The target was 3-hydroxyacyl-[acyl-carrier-protein] dehydratase from Bacillales: MDDLLSVLPHRYPFLFVDRIVEKELGVWVKGYKNLSRNEWFFMNNKDATLPGMIAVEAIAQLSAFVLENNSSSLGFLASLKGVSIENQARPGDRLDLYFEVTRQRKRMLSGRGEARVNDRLIVSVEEMIIMEPA

The starting binder was an antibody Fv with a heavy and a light chain: VH: QVQLVESGGGLVKPGGSLRLSCAASGFTFSDEEMTWIRQAPGQGLEWVSYIRHSGGTTYYADSVKGRFTISRDNAKNSLFLQMNSLRVEDTAVYYCARASIATKRMVWGQGTTVTVSS VL: DIQMTQSPSSLSASVGDRVTITCRASQSEGKNLNWYQQKPGKAPKLLIYAASYLMSGVPSRFSGSGSGTDFTLTISSLQPEDFATYYCQQMDYDYRWTFGQGTRLEIK

Modelled complex:
Amino acid sequence: MDDLLSVLPHRYPFLFVDRIVEKELGVWVKGYKNLSRNEWFFMNNKDATLPGMIAVEAIAQLSAFVLENNSSSLGFLASLKGVSIENQARPGDRLDLYFEVTRQRKRMLSGRGEARVNDRLIVSVEEMIIMEPA
Amino acid sequence: QVQLVESGGGLVKPGGSLRLSCAASGFTFSDEEMTWIRQAPGQGLEWVSYIRHSGGTTYYADSVKGRFTISRDNAKNSLFLQMNSLRVEDTAVYYCARASIATKRMVWGQGTTVTVSS
Amino acid sequence: DIQMTQSPSSLSASVGDRVTITCRASQSEGKNLNWYQQKPGKAPKLLIYAASYLMSGVPSRFSGSGSGTDFTLTISSLQPEDFATYYCQQMDYDYRWTFGQGTRLEIK
Repeated sequence: MDDLLSVLPHRYPFLFVDRIVEKELGVWVKGYKNLSRNEWFFMNNKDATLPGMIAVEAIAQLSAFVLENNSSSLGFLASLKGVSIENQARPGDRLDLYFEVTRQRKRMLSGRGEARVNDRLIVSVEEMIIMEPA
Repeated sequence: QVQLVESGGGLVKPGGSLRLSCAASGFTFSDEEMTWIRQAPGQGLEWVSYIRHSGGTTYYADSVKGRFTISRDNAKNSLFLQMNSLRVEDTAVYYCARASIATKRMVWGQGTTVTVSS
Repeated sequence: DIQMTQSPSSLSASVGDRVTITCRASQSEGKNLNWYQQKPGKAPKLLIYAASYLMSGVPSRFSGSGSGTDFTLTISSLQPEDFATYYCQQMDYDYRWTFGQGTRLEIK
């Protein structure tokens, strides 16, 4: 938890990564989010299912950990391509998150990612572009 | 456990058509991206085509664009490659493969042989 | 759009030798590079992913390294079963797979 907060500016209720599990610097990062029934994004949903765009944001937050921890600037999600929502995640599930770098430039990180519950695909993103502001 | 089995190869004349199939088992097929790779006799590996888990996105090598069509039937756990306007240069062993982006849990079939000759 | 060039295209070596095969990408795409082993009549087998991560069941004599445009596969002490053709491969941002042209490793 403390390591997450030293990198991400997000706080409850907008921090969607609970833990970093494993990474290869500059290549990929894995983490997870435990889904609690008390999460705000379940309150207006009769079926109590995770909105797919929350999973996308979780993947974007995860991406901040793929590079060395030397950034004082916050990257922002500049572009999304090929978002697919295949299955539903519910309270009590652990949302397993994965982000993989496809291209890196000075102020731009491009990658792809997915979220799974019990190895079943919840969300996939074909391309996610994260840019450092000027 | 995880298994991919190709079929539909054979001998065909230039200009002809073939349809390859790949039967998947041992995993949730509809959650996974799939690809076709080929290998001409005595040559290296050449990527042919890719299809997203939903079937909504496809990509093709330049050498096959407009002639080959990748498709999938998620209800039947099946991947297909429709090959039209075949050329001698398309002679190869064709493999289907699971194209994982997360952990490299890649699986290849054993291949099916396509021979294009007069 | 990425092109992959392997060196050497073929190599003769003896059991027990240390062997190094290189792969150069035309563009820097990070460390997302895979290595495959292929024996005659068989489908390719994934050995290493993400430049340096061994697949389960791959002997520890295999190792990979590199980043950006330059990658290596090393076999620290060659065994009889290691004589095969080796390929590097990347998937680029539009899901095109690109293979190196292969390196045939033969027994001396």

The site lay mostly on the target's β-strands, where Trp28, Tyr98 and Leu121 offered nonpolar surface among charged residues such as Glu100, Arg112, Arg116, Arg120 and Glu126. Binder residues are labelled heavy or light here, and all others belong to the target; numbering is sequential along each chain. Every structure and binding outcome was predicted by computation, and none came from an experiment. Each candidate was compared with the parent sequence, the best design up to that point.

The first candidate, light A50K/Y53I/Y95P, was strongly disfavored by the calculation. In the parent, light Ala50 and light Tyr53 of CDR-L2 rested against Trp28, and the tyrosine hydrogen-bonded to Glu24. Light Tyr95 in CDR-L3 lay against Arg112 and bonded to the Glu126 backbone. Proline removes a hydrogen-bond donor and constrains a loop, which may have mattered, but the candidate had no reliable pose and no single mutation could be blamed.

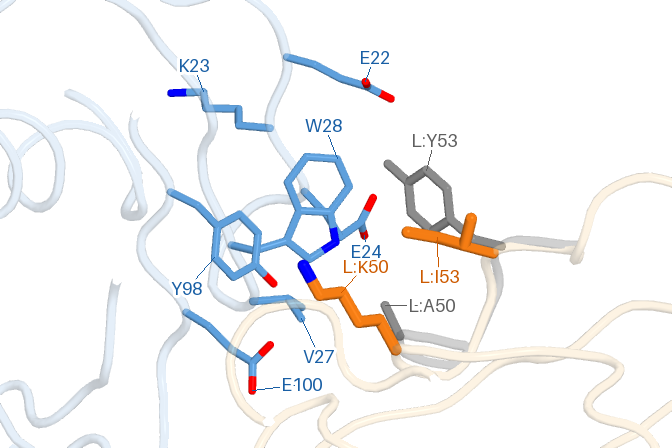
Light Y53I and A50K laid onto the parent pose near Glu24 and Trp28, with old side chains gray, new ones orange and target residues blue. Each close-up shows one of several predicted models, with close polar atoms joined by dashes; the text counts only contacts that most of the models share.

With light Y53T alone, predicted binding was stronger. The small threonine gave up the tyrosine's hydrogen bond to Glu24 and its packing against Trp28, and only grazed Glu24. These contacts did not explain the gain, although the aromatic ring was evidently dispensable. This candidate became the parent sequence.

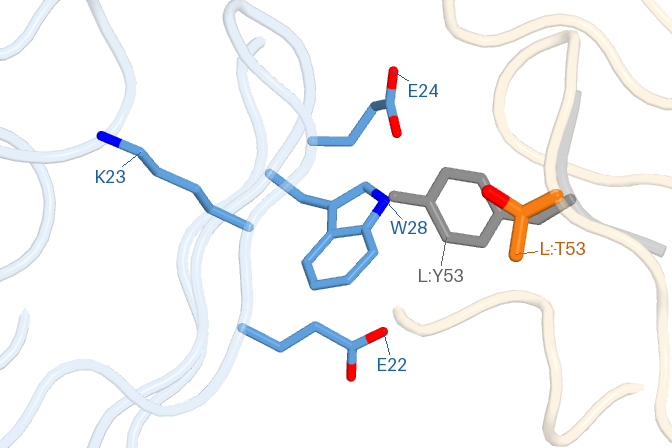
Light Y53T beside Glu22, Glu24 and Trp28.

Heavy H53E/light E29Q/light Y95E was computed to be highly unfavorable. Heavy His53 in CDR-H2 had contacted Glu86 and Leu121 and hydrogen-bonded to Ser124, while light Glu29 in CDR-L1 had formed a salt bridge with the target's Arg105. The candidate could not be placed with confidence. Both new glutamates replaced rings near acidic residues, Glu86 and Glu126, so repulsion was one plausible cause.

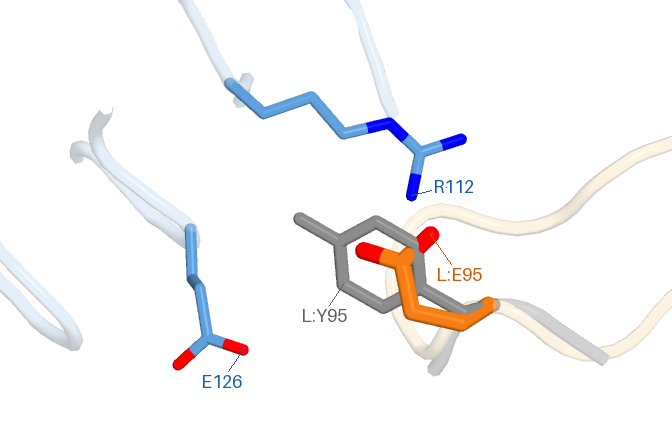
Light Y95E laid onto the parent pose, with Arg112 and Glu126.

Light N32W gave weaker predicted binding. The CDR-L1 asparagine had only brushed Val27 and Glu100, whereas tryptophan packed against both and against Trp28. Elsewhere, however, heavy Arg52 lost its packing against Gly82, light Met91 lost Arg112, and light Tyr95 lost its bond to the Glu126 backbone. The bulky ring seemed to gain local contact at the expense of the wider fit.

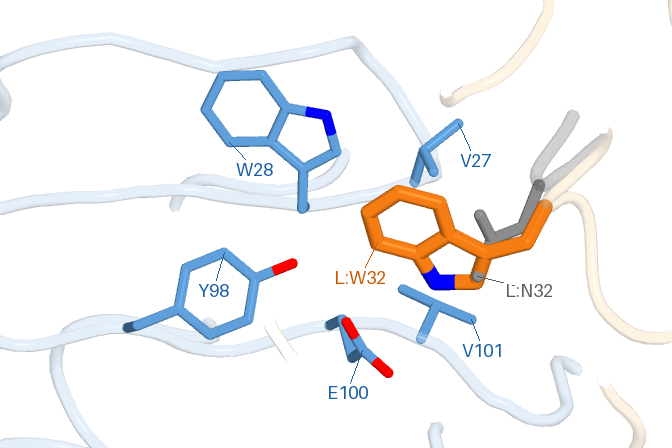
Light N32W among Val27, Trp28, Tyr98 and Glu100.

Heavy I101L/heavy A102S/light T53K was favored by the calculation. In CDR-H3, heavy Leu101 covered the same surface as isoleucine had, across Tyr98, Arg112, Gly113 and Glu114. Heavy Ser102 gave up alanine's packing against Tyr98 and just reached Lys30. Light Lys53 formed a salt bridge with Glu22 and lay along Trp28, a suitable setting for a long aliphatic chain with a positive tip. Heavy Asp31 also gained a hydrogen bond to Asn87, and light Ala50 regained Trp28. The lysine was a plausible contributor, but its effect was not isolated. All three mutations were carried forward in the new parent sequence.

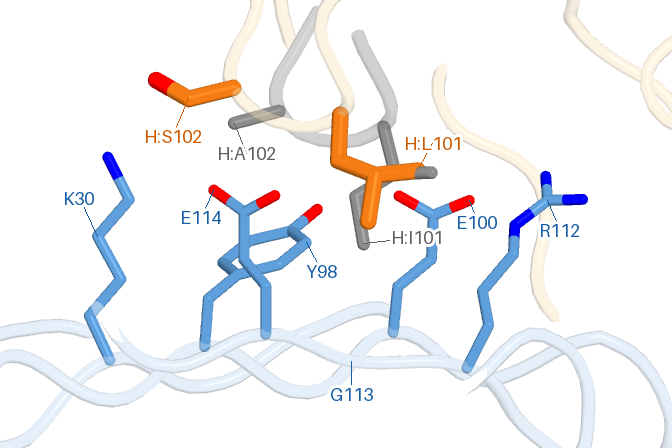
Heavy I101L and A102S with Lys30, Tyr98, Arg112 and Glu114.

For heavy E32F, predicted binding was much weaker. The CDR-H1 glutamate had formed a salt bridge with Arg116, and with phenylalanine no dependable pose emerged. Because this mutation stood alone, the loss belonged to this position, probably through the missing charge, the added bulk or both.

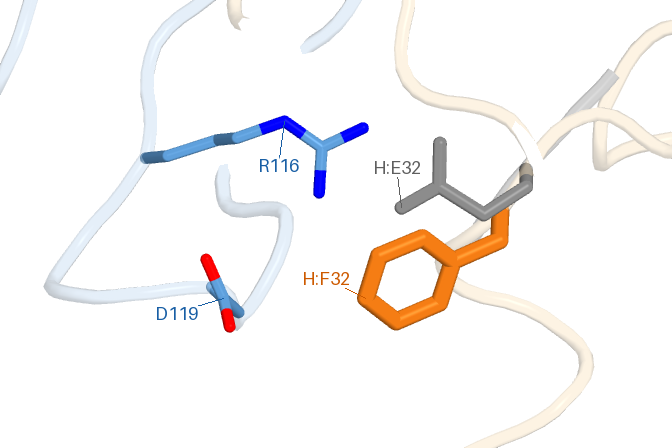
Heavy E32F near Arg116 and Asp119.

The calculation strongly disfavored heavy R52K. This CDR-H2 arginine had hydrogen-bonded to the backbones of Gly82 and Ser124 and to the Ser124 side chain, while forming a salt bridge with Glu126. Lysine kept the charge, yet the binding mode became uncertain. The likely lesson was geometric: a flat guanidinium group can donate hydrogen bonds across a span that a single amine cannot cover.

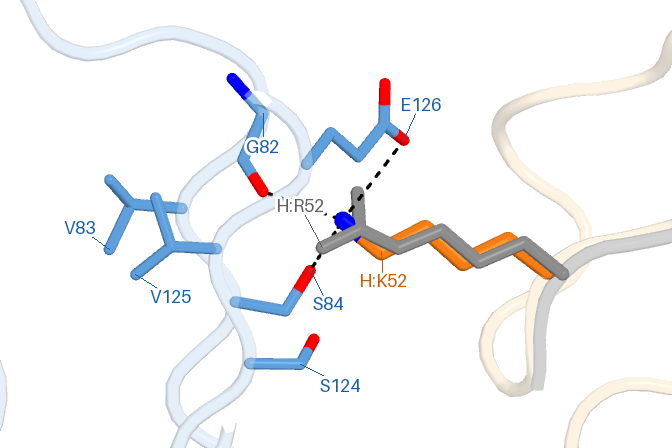
Heavy R52K with Gly82, Ser124 and Glu126.

Heavy E32L/heavy S102T/light D92K was computed to be very unfavorable. Leucine could not keep the salt bridge to Arg116, and lysine put a positive charge where the backbone of light Asp92 had bonded to Arg112. Heavy Ser102 had little contact to lose. Without a reliable pose, the two charge changes remained suspects only.

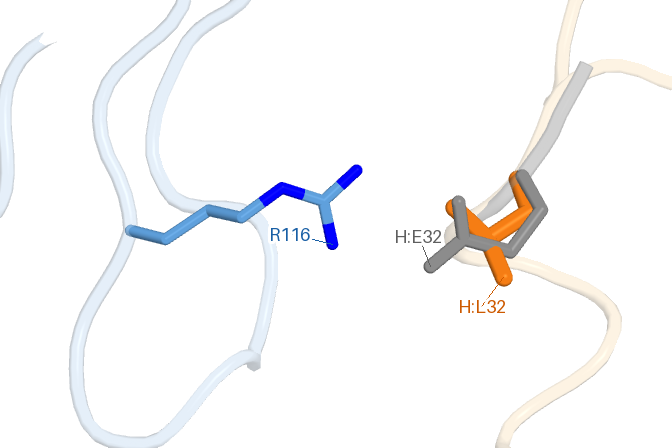
Heavy E32L laid onto the parent pose beside Arg116.

Predicted binding was far weaker for heavy R52L/light G30Q/light M91E. Leucine had no polar group to sustain the arginine's network. Light Gly30 had been in marginal contact with Thr102, and light Met91 in CDR-L3 had packed against Arg112. No convincing complex was found, consistent with a need for heavy Arg52, although the light mutations may have contributed.

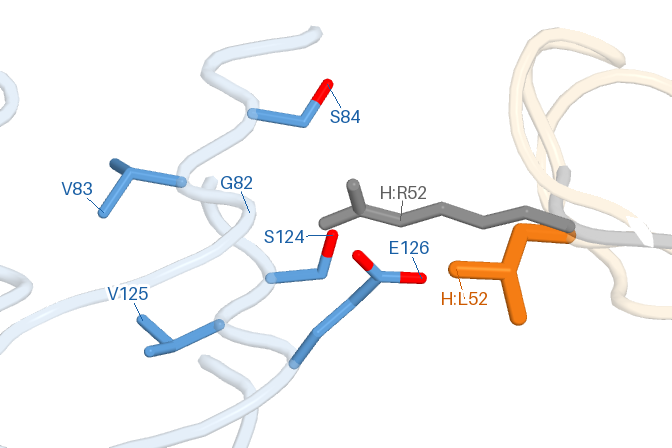
Heavy R52L laid onto the parent pose near Gly82, Ser124 and Glu126.

Heavy S54T/light E29I/light N32W was heavily disfavored in the calculation. In this parent, light Asn32 touched Val27 and hydrogen-bonded to Tyr98 and Glu100, light Glu29 bonded to the Gln104 backbone, and heavy Ser54 only skimmed Glu86. Replacing two hydrogen-bonding side chains with largely nonpolar ones may have been costly, but the pose was too uncertain to tell.

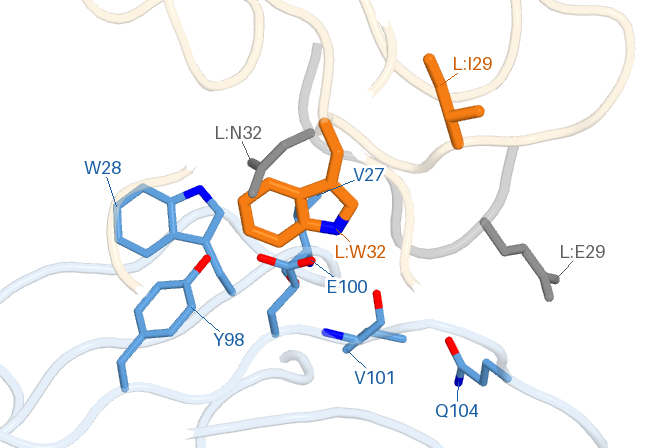
Light N32W and E29I laid onto the parent pose, with Tyr98, Glu100 and Gln104.

With heavy D31L/heavy R105G/light E29Q, predicted binding was much weaker. Heavy Asp31 in CDR-H1 had paired with Arg120 and hydrogen-bonded to Asn87 and the Leu121 backbone, while heavy Arg105 in CDR-H3 had paired with Asp119. Neither leucine nor glycine can form a salt bridge, which may explain why no trustworthy pose remained. Any effect on light Glu29's bond to Gln104 was unresolved.

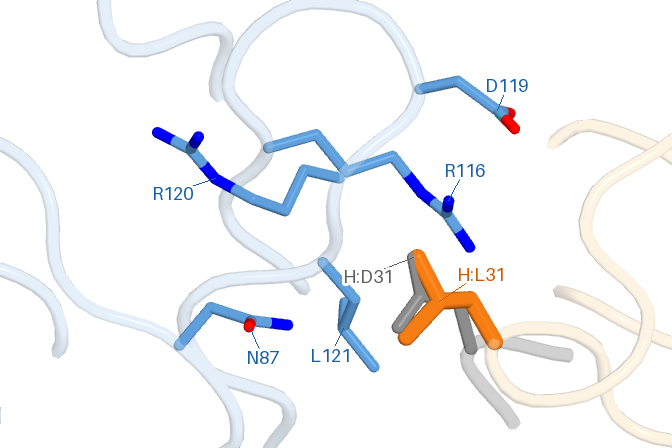
Heavy D31L with Asn87, Arg120 and Leu121.

Light N32W, now alone on the current parent sequence, was computed to be unfavorable. Tryptophan met Trp28 but gave up the asparagine's Val27 contact and its hydrogen bonds to Tyr98 and Glu100. Heavy Ser102 gained packing against Tyr98 and heavy Lys104 a salt bridge with Glu100, without making up the difference. In both parents, the small amide appeared to fit better than the large ring.

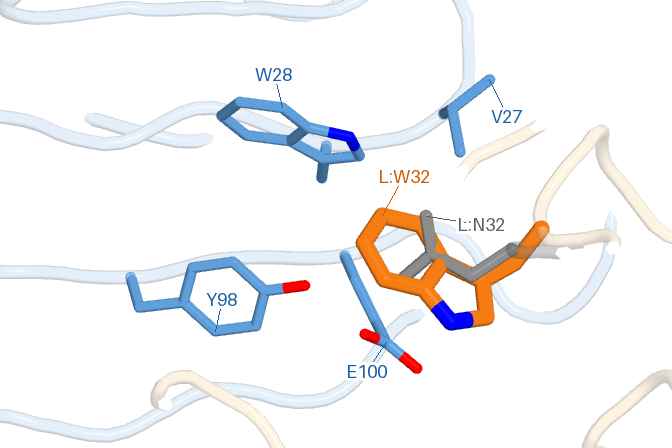
Light N32W beside Val27, Trp28, Tyr98 and Glu100.

Heavy R52Y/light E29I/light K31R was sharply disfavored by the calculation. Tyrosine could not supply the arginine's charge opposite Glu126, and the isoleucine side chain could not bond to Gln104; light Lys31 had scarcely touched Val27. As with the other replacements of heavy Arg52, the candidate had no well-defined pose.

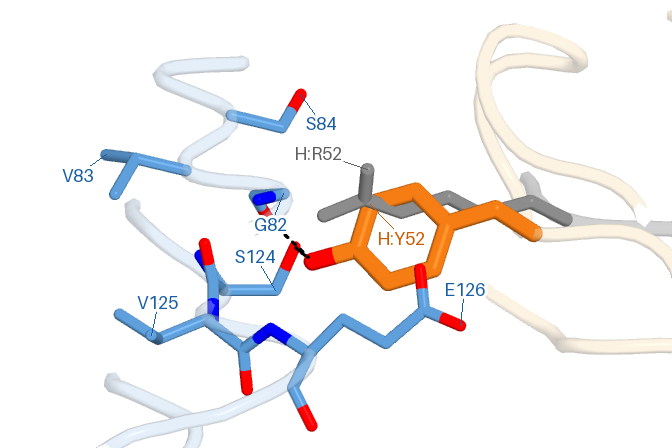
Heavy R52Y near Gly82, Ser124 and Glu126.

Light M91R weakened predicted binding. Methionine had offered Arg112 a neutral, flexible surface. The new arginine reached Glu100 for a salt bridge but also brought its charge close to Arg112. Elsewhere, heavy Glu33 paired with Arg112 and heavy Ser102 engaged Tyr98 and Glu114, while heavy Asp31 lost Asn87. Repulsion and lost packing may have outweighed the new interactions.

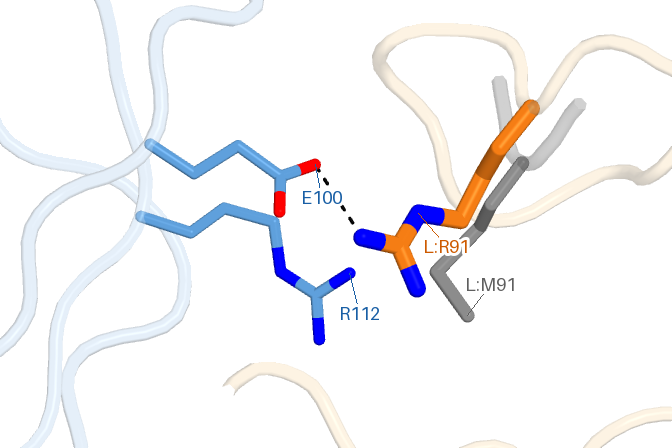
Light M91R with Glu100 and Arg112.

Heavy E32D/heavy T57N/light Y93D was computed to be markedly unfavorable. Heavy Asp32 kept the Arg116 salt bridge, and heavy Asn57 in CDR-H2 kept a hydrogen bond to Glu126 but lost threonine's packing there. Light Asp93 still touched Thr102 and gained a salt bridge with Arg103, but it sat near Glu127 and lost the backbone bond to Arg112. Heavy Arg52, though unchanged, lost its packing against Gly82 and its bonds to the Gly82 and Ser124 backbones. That indirect damage may have accounted for much of the decline.

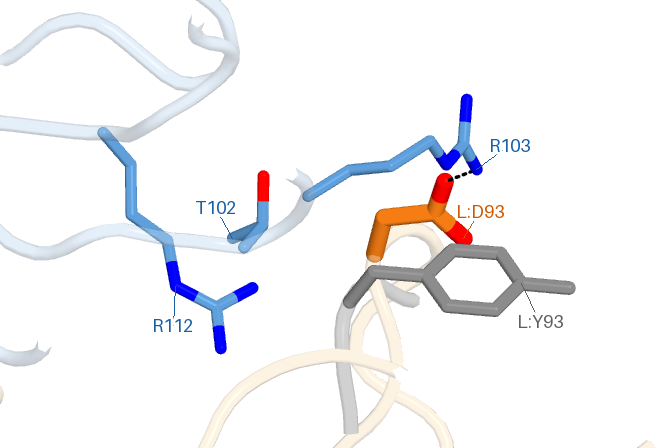
Light Y93D near Thr102, Arg103 and Arg112.

For heavy L101R/light M91Q/light Y95N, predicted binding was far weaker. All three original side chains had packed against Arg112. The mutations made its surroundings more polar and added a like charge, a plausible reason why the candidate could not be placed reliably.

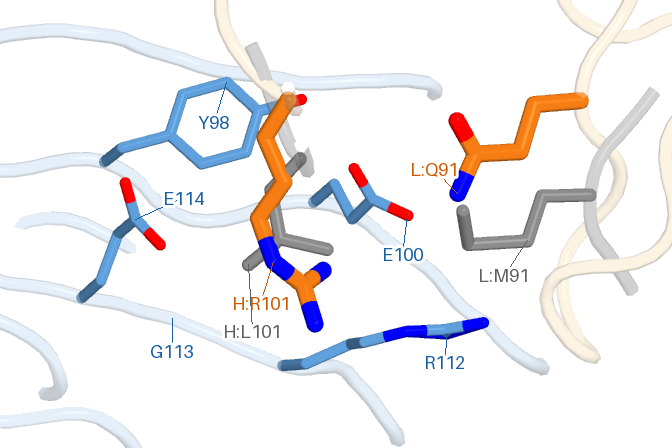
Heavy L101R and light M91Q laid onto the parent pose, with Tyr98, Glu100 and Arg112.

The best design overall carried heavy I101L/heavy A102S/light Y53K relative to the start, with a confidently modelled interface and much stronger predicted binding: VH: QVQLVESGGGLVKPGGSLRLSCAASGFTFSDEEMTWIRQAPGQGLEWVSYIRHSGGTTYYADSVKGRFTISRDNAKNSLFLQMNSLRVEDTAVYYCARASLSTKRMVWGQGTTVTVSS VL: DIQMTQSPSSLSASVGDRVTITCRASQSEGKNLNWYQQKPGKAPKLLIYAASKLMSGVPSRFSGSGSGTDFTLTISSLQPEDFATYYCQQMDYDYRWTFGQGTRLEIK

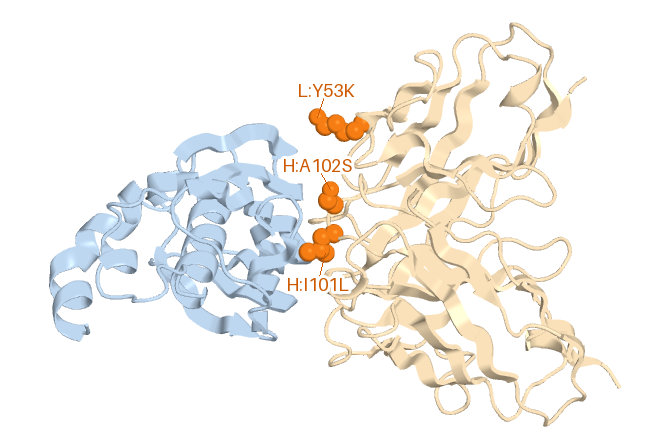
The final complex, with the target pale blue, the binder pale orange and side chains that differ from the start as orange spheres.

Against this target, the predictions favored precise polar contacts from the heavy chain. The clearest were heavy Arg52, facing Gly82, Ser124 and Glu126, where even lysine did not substitute, and heavy Glu32, opposite Arg116. Heavy Asp31 and heavy Arg105 supplied further complementary charges, although they were changed only alongside other residues.

The favored design also surrounded Arg112 with uncharged packing from heavy Leu101, light Met91 and light Tyr95. It kept the small, polar light Asn32 beside Tyr98 and Glu100, and placed light Lys53 by Glu22 and Trp28, at a position that needed no aromatic ring. The predictions argued against tryptophan at light position 32, added positive charge beside Arg112, and new local contacts that came at the cost of the heavy Arg52 network.